Substitutions in a nanobody against a putative pterin-4-alpha-carbinolamine dehydratase

The target, a putative pterin-4-alpha-carbinolamine dehydratase from the Terrabacteria group: MSDLSREQCVKPQKGMPPLSGNEVDNLLPLAEGWLVIDSEEVPKLQKTFRFKRYKDALDFVVAVGWAADEQDHHPKITIEYGKVTVEWWTHVINGLHRNDFIMAAKTDEIYRSREDTKPRIS

The starting nanobody, numbered sequentially like the target: QVQLQESGGGLVQAGGSLRLSCAASGSNFSKKTLGWYRQAPGKQRELVAAITRNEYTNYANSVKGRFTISRDNAANTVYLQMNSLKPEDTAVYYCNVLSGNPLDPSPDYWGQGTQVTVSS

Backbone model:
Amino acid sequence: MSDLSREQCVKPQKGMPPLSGNEVDNLLPLAEGWLVIDSEEVPKLQKTFRFKRYKDALDFVVAVGWAADEQDHHPKITIEYGKVTVEWWTHVINGLHRNDFIMAAKTDEIYRSREDTKPRIS
Amino acid sequence: QVQLQESGGGLVQAGGSLRLSCAASGSNFSKKTLGWYRQAPGKQRELVAAITRNEYTNYANSVKGRFTISRDNAANTVYLQMNSLKPEDTAVYYCNVLSGNPLDPSPDYWGQGTQVTVSS
Repeated sequence: MSDLSREQCVKPQKGMPPLSGNEVDNLLPLAEGWLVIDSEEVPKLQKTFRFKRYKDALDFVVAVGWAADEQDHHPKITIEYGKVTVEWWTHVINGLHRNDFIMAAKTDEIYRSREDTKPRIS
Repeated sequence: QVQLQESGGGLVQAGGSLRLSCAASGSNFSKKTLGWYRQAPGKQRELVAAITRNEYTNYANSVKGRFTISRDNAANTVYLQMNSLKPEDTAVYYCNVLSGNPLDPSPDYWGQGTQVTVSS
């Protein structure tokens, strides 16, 4: 099974259709915990990530932001005390593209690798 | 203003099937995300399945491959076909009508639900 988090985003072709329901159904198992939502009539991938400290949530947001710039594919991020909600979609097609699943997987890897979840030496 | 009525619950043997229905009133049904939720005794209500206006679907891992959500916009109705039922599926099942995010259902629209009981 391919590891989506190691794939690179590609520039979508203008006018291509968004992924179909069947194509999304095949990709969702690779993005555990992500849901397809309808926001402002656009299908998007969404997941909420939990944190004990606001600073740890801020660090996560910054890391996701850097990954987004690296891949030239950007999300909506909402930070609140105790949680961060991340939404991926592809603006030029007003819907879902494989890039969104790639970025969802990278987002998950960033969360799993957080420094605040590792034993500290102090 | 939305009014929801769940139906189709009952007692069924493990391995059996049930089809839940939820009739909705109100405008713009075809533009809403629809969801089924369940609550077992002593547990929090959980998302079971959701279907967007364009029929993208989400399922809880515990029901994937066994349950199917569908919608009939002409009848203002959402369905949950439940196959291969297990005792752990026993719960009160609720539907809800959402603006798009199945994890953010409207708290003012929860009805009485419909009881599903699966015996071994």

All structures and changes in binding were predicted by computation, and none was confirmed by measurement.

The first design was N101F+P102A, in the nanobody's CDR3. N101 had touched target I37 and hydrogen-bonded to target Q46, while P102 lay against target L35. Predicted engagement of the target waned. F101 moved to target T85, and the backbone of A102 bonded to Q46, which apparently did not repay the lost contacts.

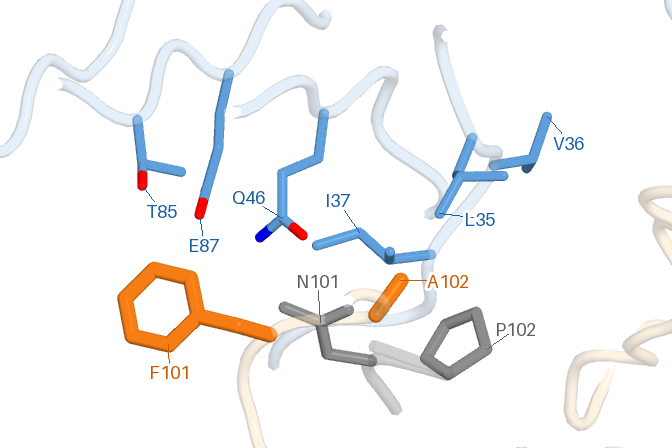
N101F+P102A near target L35, I37, Q46 and T85, with old side chains gray, new ones orange and target residues blue. Each close-up shows one of several predicted models, with close polar atoms joined by dashes; the text counts only contacts that most of the models share.

Next came N54R+L98I, in CDR2 and CDR3, where neither old residue had steady target contact. The pair was flagged as probably neutral for affinity and was not kept. R54 reached target P43 and the backbone of target E41 without evident benefit, while I98 made no steady contact.

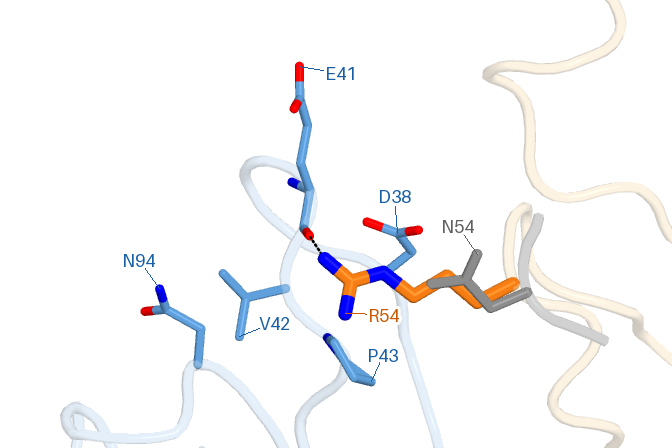
N54R near target E41, P43 and N94.

In N54R+G100S+N101F, the same arginine and phenylalanine accompanied a change at G100, whose backbone had bonded to that of target D38. Predicted affinity weakened sharply, and no reliable complex emerged. Glycine allows backbone angles that other residues resist, so serine may have strained this loop arrangement, though its effect was not isolated.

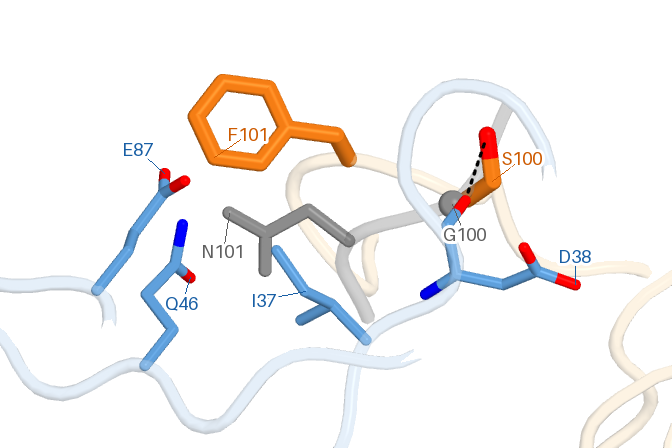
N101F and G100S near target I37, D38 and Q46.

T33I+T52S+G100A changed that glycine along with two threonines: T33 in CDR1 had grazed target D38, and T52 in CDR2 had grazed target V36, I37 and D38. Recognition was expected to deteriorate greatly, and the binder could not be placed with confidence. Losing the glycine, the hydroxyl at 33 or the methyl at 52 could each have contributed.

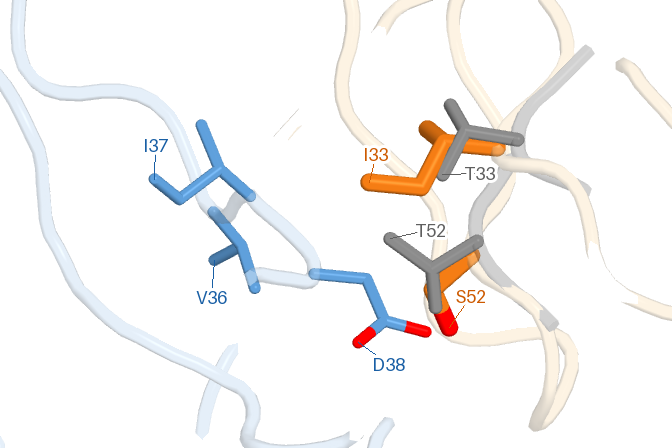
T52S and T33I near target V36, I37 and D38, overlaid on the earlier pose.

S99T+N101F+L103Q altered three CDR3 residues. S99 had brushed target D38, N101 met target I37 and Q46, and L103 rested on target L35. There was reason to expect much stronger binding, and this became the best design so far. The binder shifted, setting F101 against target T78, T85 and E87. Q103 kept L35 and added a backbone bond to Q46, while T99 had no steady partner. Binder T33 now hydrogen-bonded to both the side chain and backbone of D38, and binder T52 settled against I37. Since N101F had also appeared in two poorer designs, the gain probably came from the combination and its new pose.

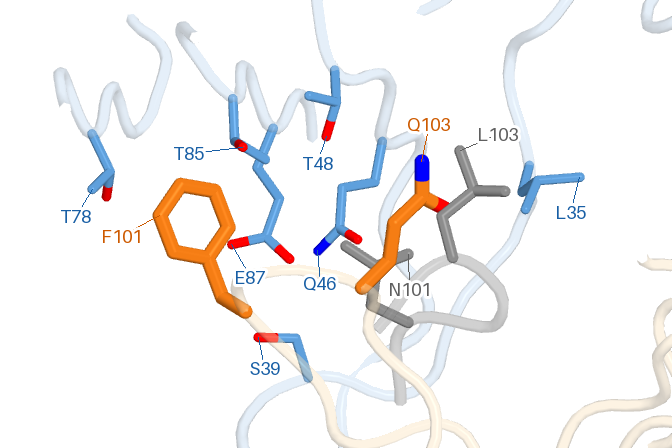
N101F and L103Q near target L35, Q46, T78, T85 and E87, with the old binder overlaid on the new pose.

On that background came T33S+F101L+P102V. T33 had touched target I37 besides bonding to D38, and F101 and P102 both met target T85. Modelled engagement declined. S33 preserved the hydrogen bonds but lost I37, and L101 and V102 only skimmed the surface, suggesting that looser packing was the cost.

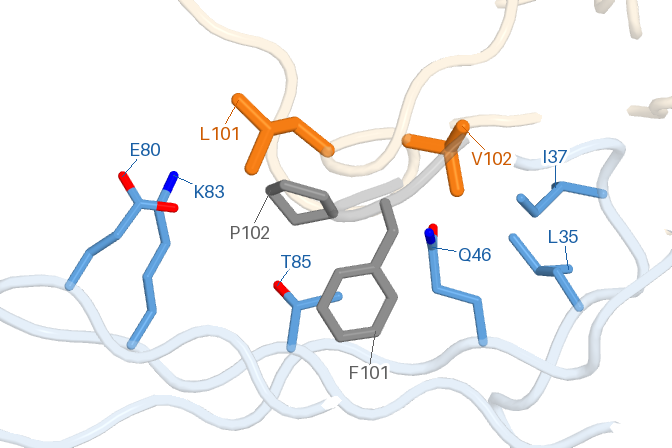
F101L and P102V near target L35, I37, Q46 and T85, with the old binder overlaid on the new pose.

R53V+N54R changed neighbours in CDR2. R53 had formed a salt bridge with target E41 and held target D38 through packing and a backbone bond, while N54 had no steady partner. The predictions flagged an affinity gain, making this the best design so far. V53 retained the D38 contacts, and R54 met target P43 and bonded to the backbone of target N94, although F101 left target T78. The salt bridge was evidently dispensable. N54R had brought no gain earlier, so it may have needed the smaller neighbour or the shifted pose.

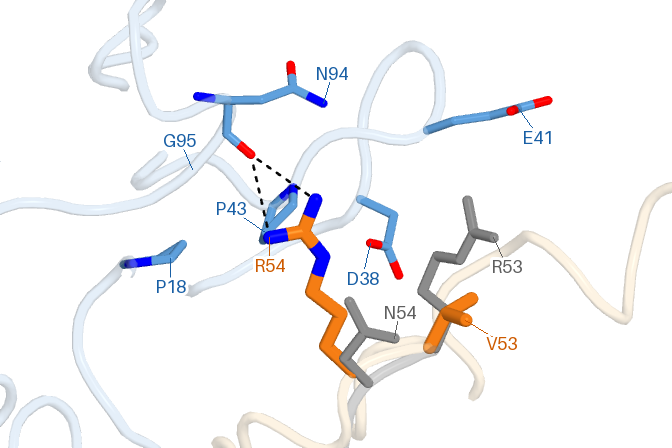
R53V and N54R near target D38, E41, P43 and N94.

V53T+R54D revisited those residues, then in contact with target D38, P43 and N94. Computed affinity fell steeply, with no dependable pose. Aspartate lacks arginine's reach and would put negative charge near the acidic target residues D38 and E41, a plausible cause, though the threonine may have contributed.

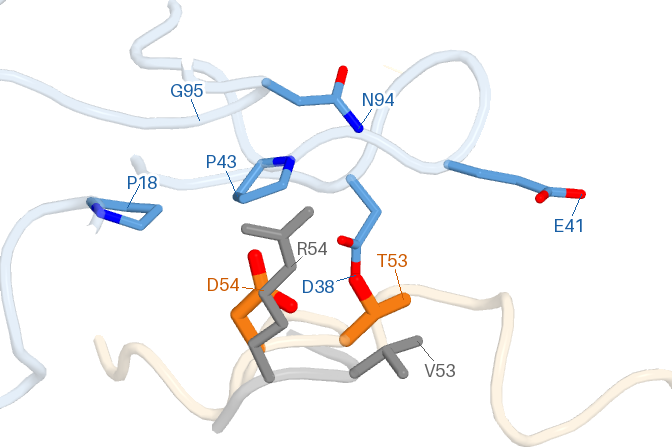
R54D and V53T near target D38, E41, P43 and N94, overlaid on the earlier pose.

In T52I+F101S, the old threonine had nestled against target V36, I37 and D38, and the phenylalanine against target T85. Recognition was predicted to become much worse, and the binding position was uncertain. Isoleucine may have crowded the target strand, while serine gave up a broad packing surface.

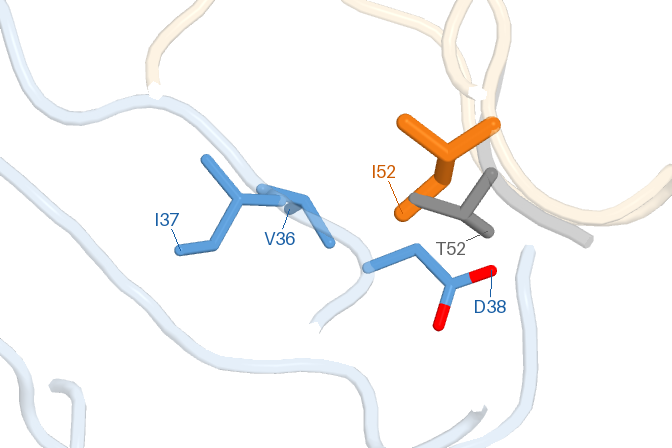
T52I near target V36, I37 and D38.

Y56W+N58V+F101L changed that phenylalanine and two CDR2 residues. Y56 had bonded to the backbone of target L19 amid target G21, V24, V36 and P43. N58 had touched target L35 and bonded to the backbone of V36. Far weaker binding was expected, and no convincing complex formed. Tryptophan probably could not reproduce the tyrosine's fit, and valine has no side-chain group for hydrogen bonding.

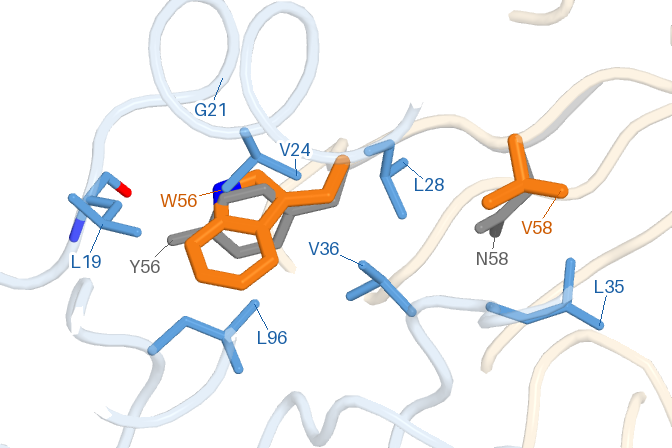
Y56W and N58V near target L19, V24, L35 and V36, overlaid on the earlier pose.

T33N+Y56R replaced the threonine bonded to target D38 and the tyrosine bonded to target L19. Predicted engagement dropped sharply, leaving the pose unresolved. A flexible, charged arginine seems ill suited to the tyrosine's largely nonpolar surroundings, and asparagine may have misaligned the bonds to D38.

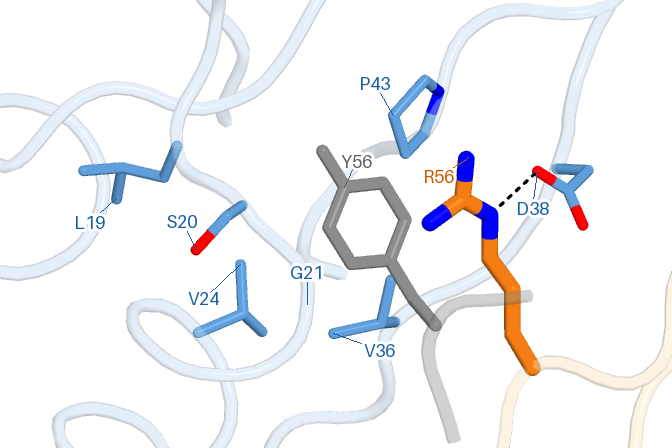
Y56R near target L19, G21, V24, V36 and P43.

Y56D+F101A exchanged both aromatic rings, one beside target V24, V36 and P43 and the other on target T85. It was flagged for a large predicted affinity loss and gave no trustworthy placement. Both replacements were much smaller, so lost packing was a likely cause.

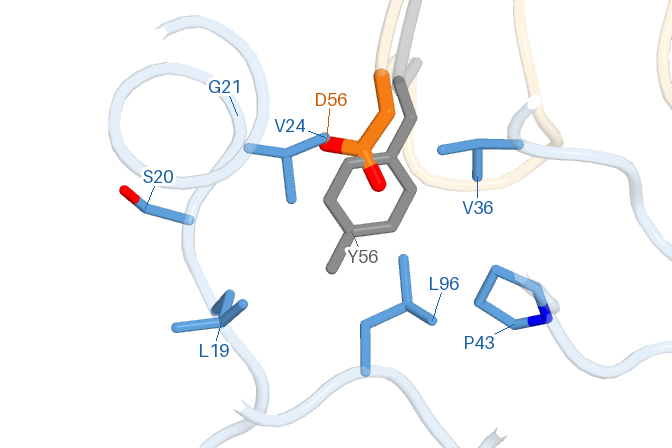
Y56D near target L19, V24, V36 and P43, overlaid on the earlier pose.

E55R+L98I+G100S+P102A followed. E55 in CDR2 had no steady contact, L98 leaned on target I37, G100 bonded through its backbone to target Q46, and P102 brushed Q46. Predicted affinity improved, giving a new best design so far. S100 hydrogen-bonded to Q46, A102 met target T85 and bonded through its backbone to target K83, and F101 gained target L35 and I37. I98 only grazed I37, and R55 had no steady partner, though its charge might suit this acidic target. G100S and P102A had each appeared in a poorer design, so any benefit probably depended on the rearranged CDR3.

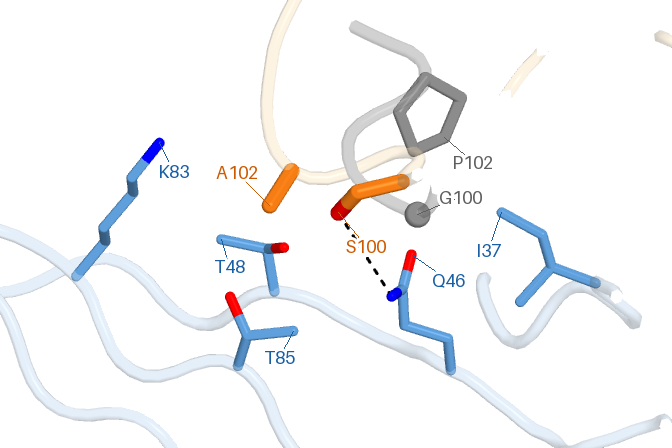
P102A and G100S near target Q46, K83 and T85, with the old binder overlaid on the new pose.

V53G+R54L+N58Y+F101Y changed the CDR2 residues facing target D38, P43, N94, L35 and V36, plus the ring now lying against target L35, I37 and Q46. Recognition was expected to suffer badly, and the complex could not be modelled reliably. The side chains bonding to N94 and V36 were both replaced, but no single substitution could be blamed.

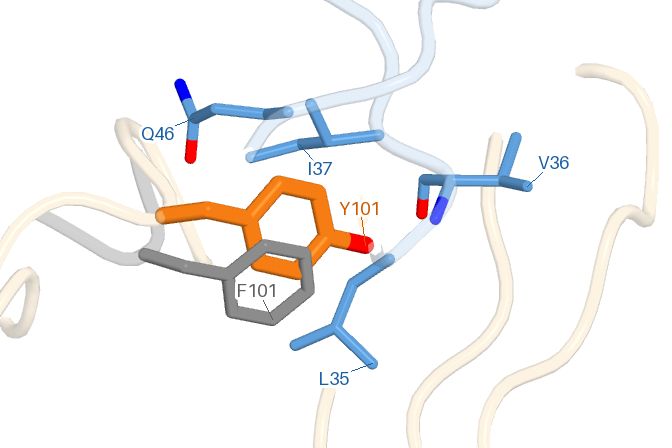
F101Y near target L35, V36, I37 and Q46, overlaid on the earlier pose.

In K31R+N58L+S100G, K31 in CDR1 had lightly touched target D38 and E41, N58 bonded to target V36, and S100 to target Q46. The predictions pointed to much weaker binding, without a credible pose. Leucine is close to asparagine in size but cannot make its side-chain hydrogen bond. Since glycine at 100 had served in earlier designs, N58L was the likelier culprit.

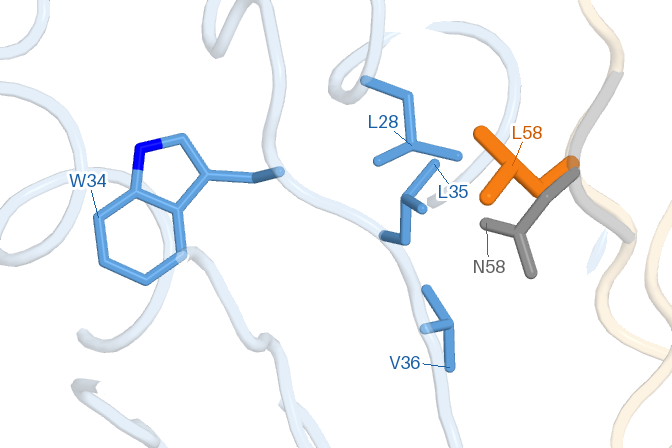
N58L near target L28, W34, L35 and V36, overlaid on the earlier pose.

V53S+R55D+T99K replaced a valine resting on target D38, an arginine without steady contact, and a threonine grazing target I37 and D38. Predicted engagement lessened. S53 added a hydrogen bond to D38, D55 stayed out of contact, and K99 brushed I37. Binder S100 and F101 gained target S39 and T85, respectively, but T52 slipped off I37 and D38, and A102 lost its bond to target K83. Those losses, perhaps with the added acid, apparently outweighed the gains.

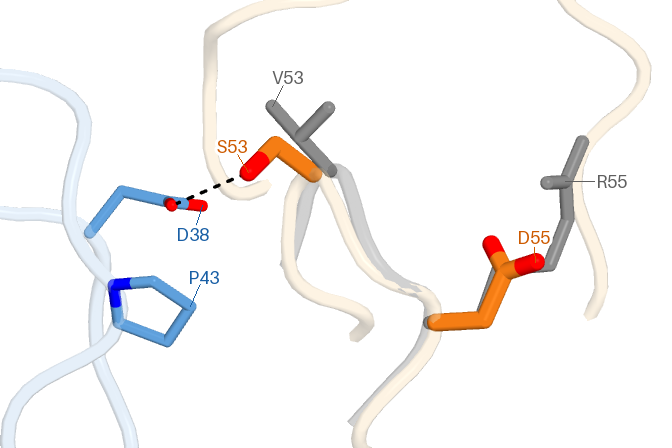
V53S and R55D near target D38 and P43.

The best design overall carried R53V+N54R+E55R+L98I+S99T+G100S+N101F+P102A+L103Q, with a confidently modelled interface and far stronger predicted binding than the start.

Its sequence: QVQLQESGGGLVQAGGSLRLSCAASGSNFSKKTLGWYRQAPGKQRELVAAITVRRYTNYANSVKGRFTISRDNAANTVYLQMNSLKPEDTAVYYCNVITSFAQDPSPDYWGQGTQVTVSS

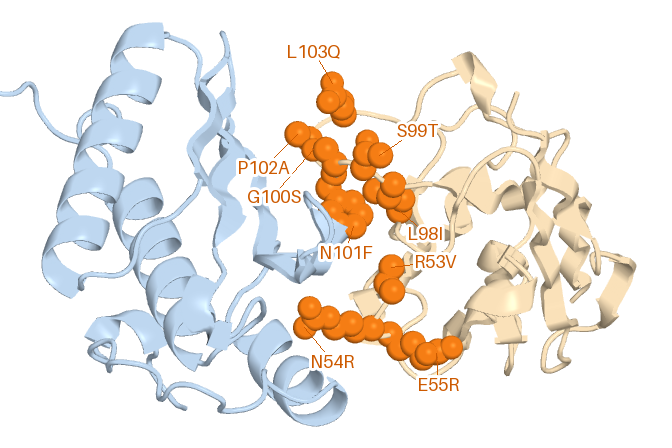
The final complex, with the target pale blue, the binder pale orange and side chains that differ from the start as orange spheres.

The predictions favored a binder that gripped the target strand from L35 to D38 with hydrogen bonds and close packing. In the binder, that meant threonine at 33 for target D38, a compact threonine at 52 along the strand, and asparagine at 58 for the backbone of target V36. Tyrosine at 56 supplied a ring for the patch around target V24 and P43 and a bond to target L19. Valine at 53 beside arginine at 54 covered target D38, P43 and N94. In CDR3, the favored set was serine at 100 for target Q46, phenylalanine at 101 against target L35 and I37, and alanine at 102 by target K83 and T85.

The predictions argued against replacing binder T33, T52, Y56 or N58, shrinking F101, or putting aspartate at 54 or 55. Every design changed several residues, so these remain inferences about combinations, especially in CDR3, where the same substitution appeared in both better and worse designs.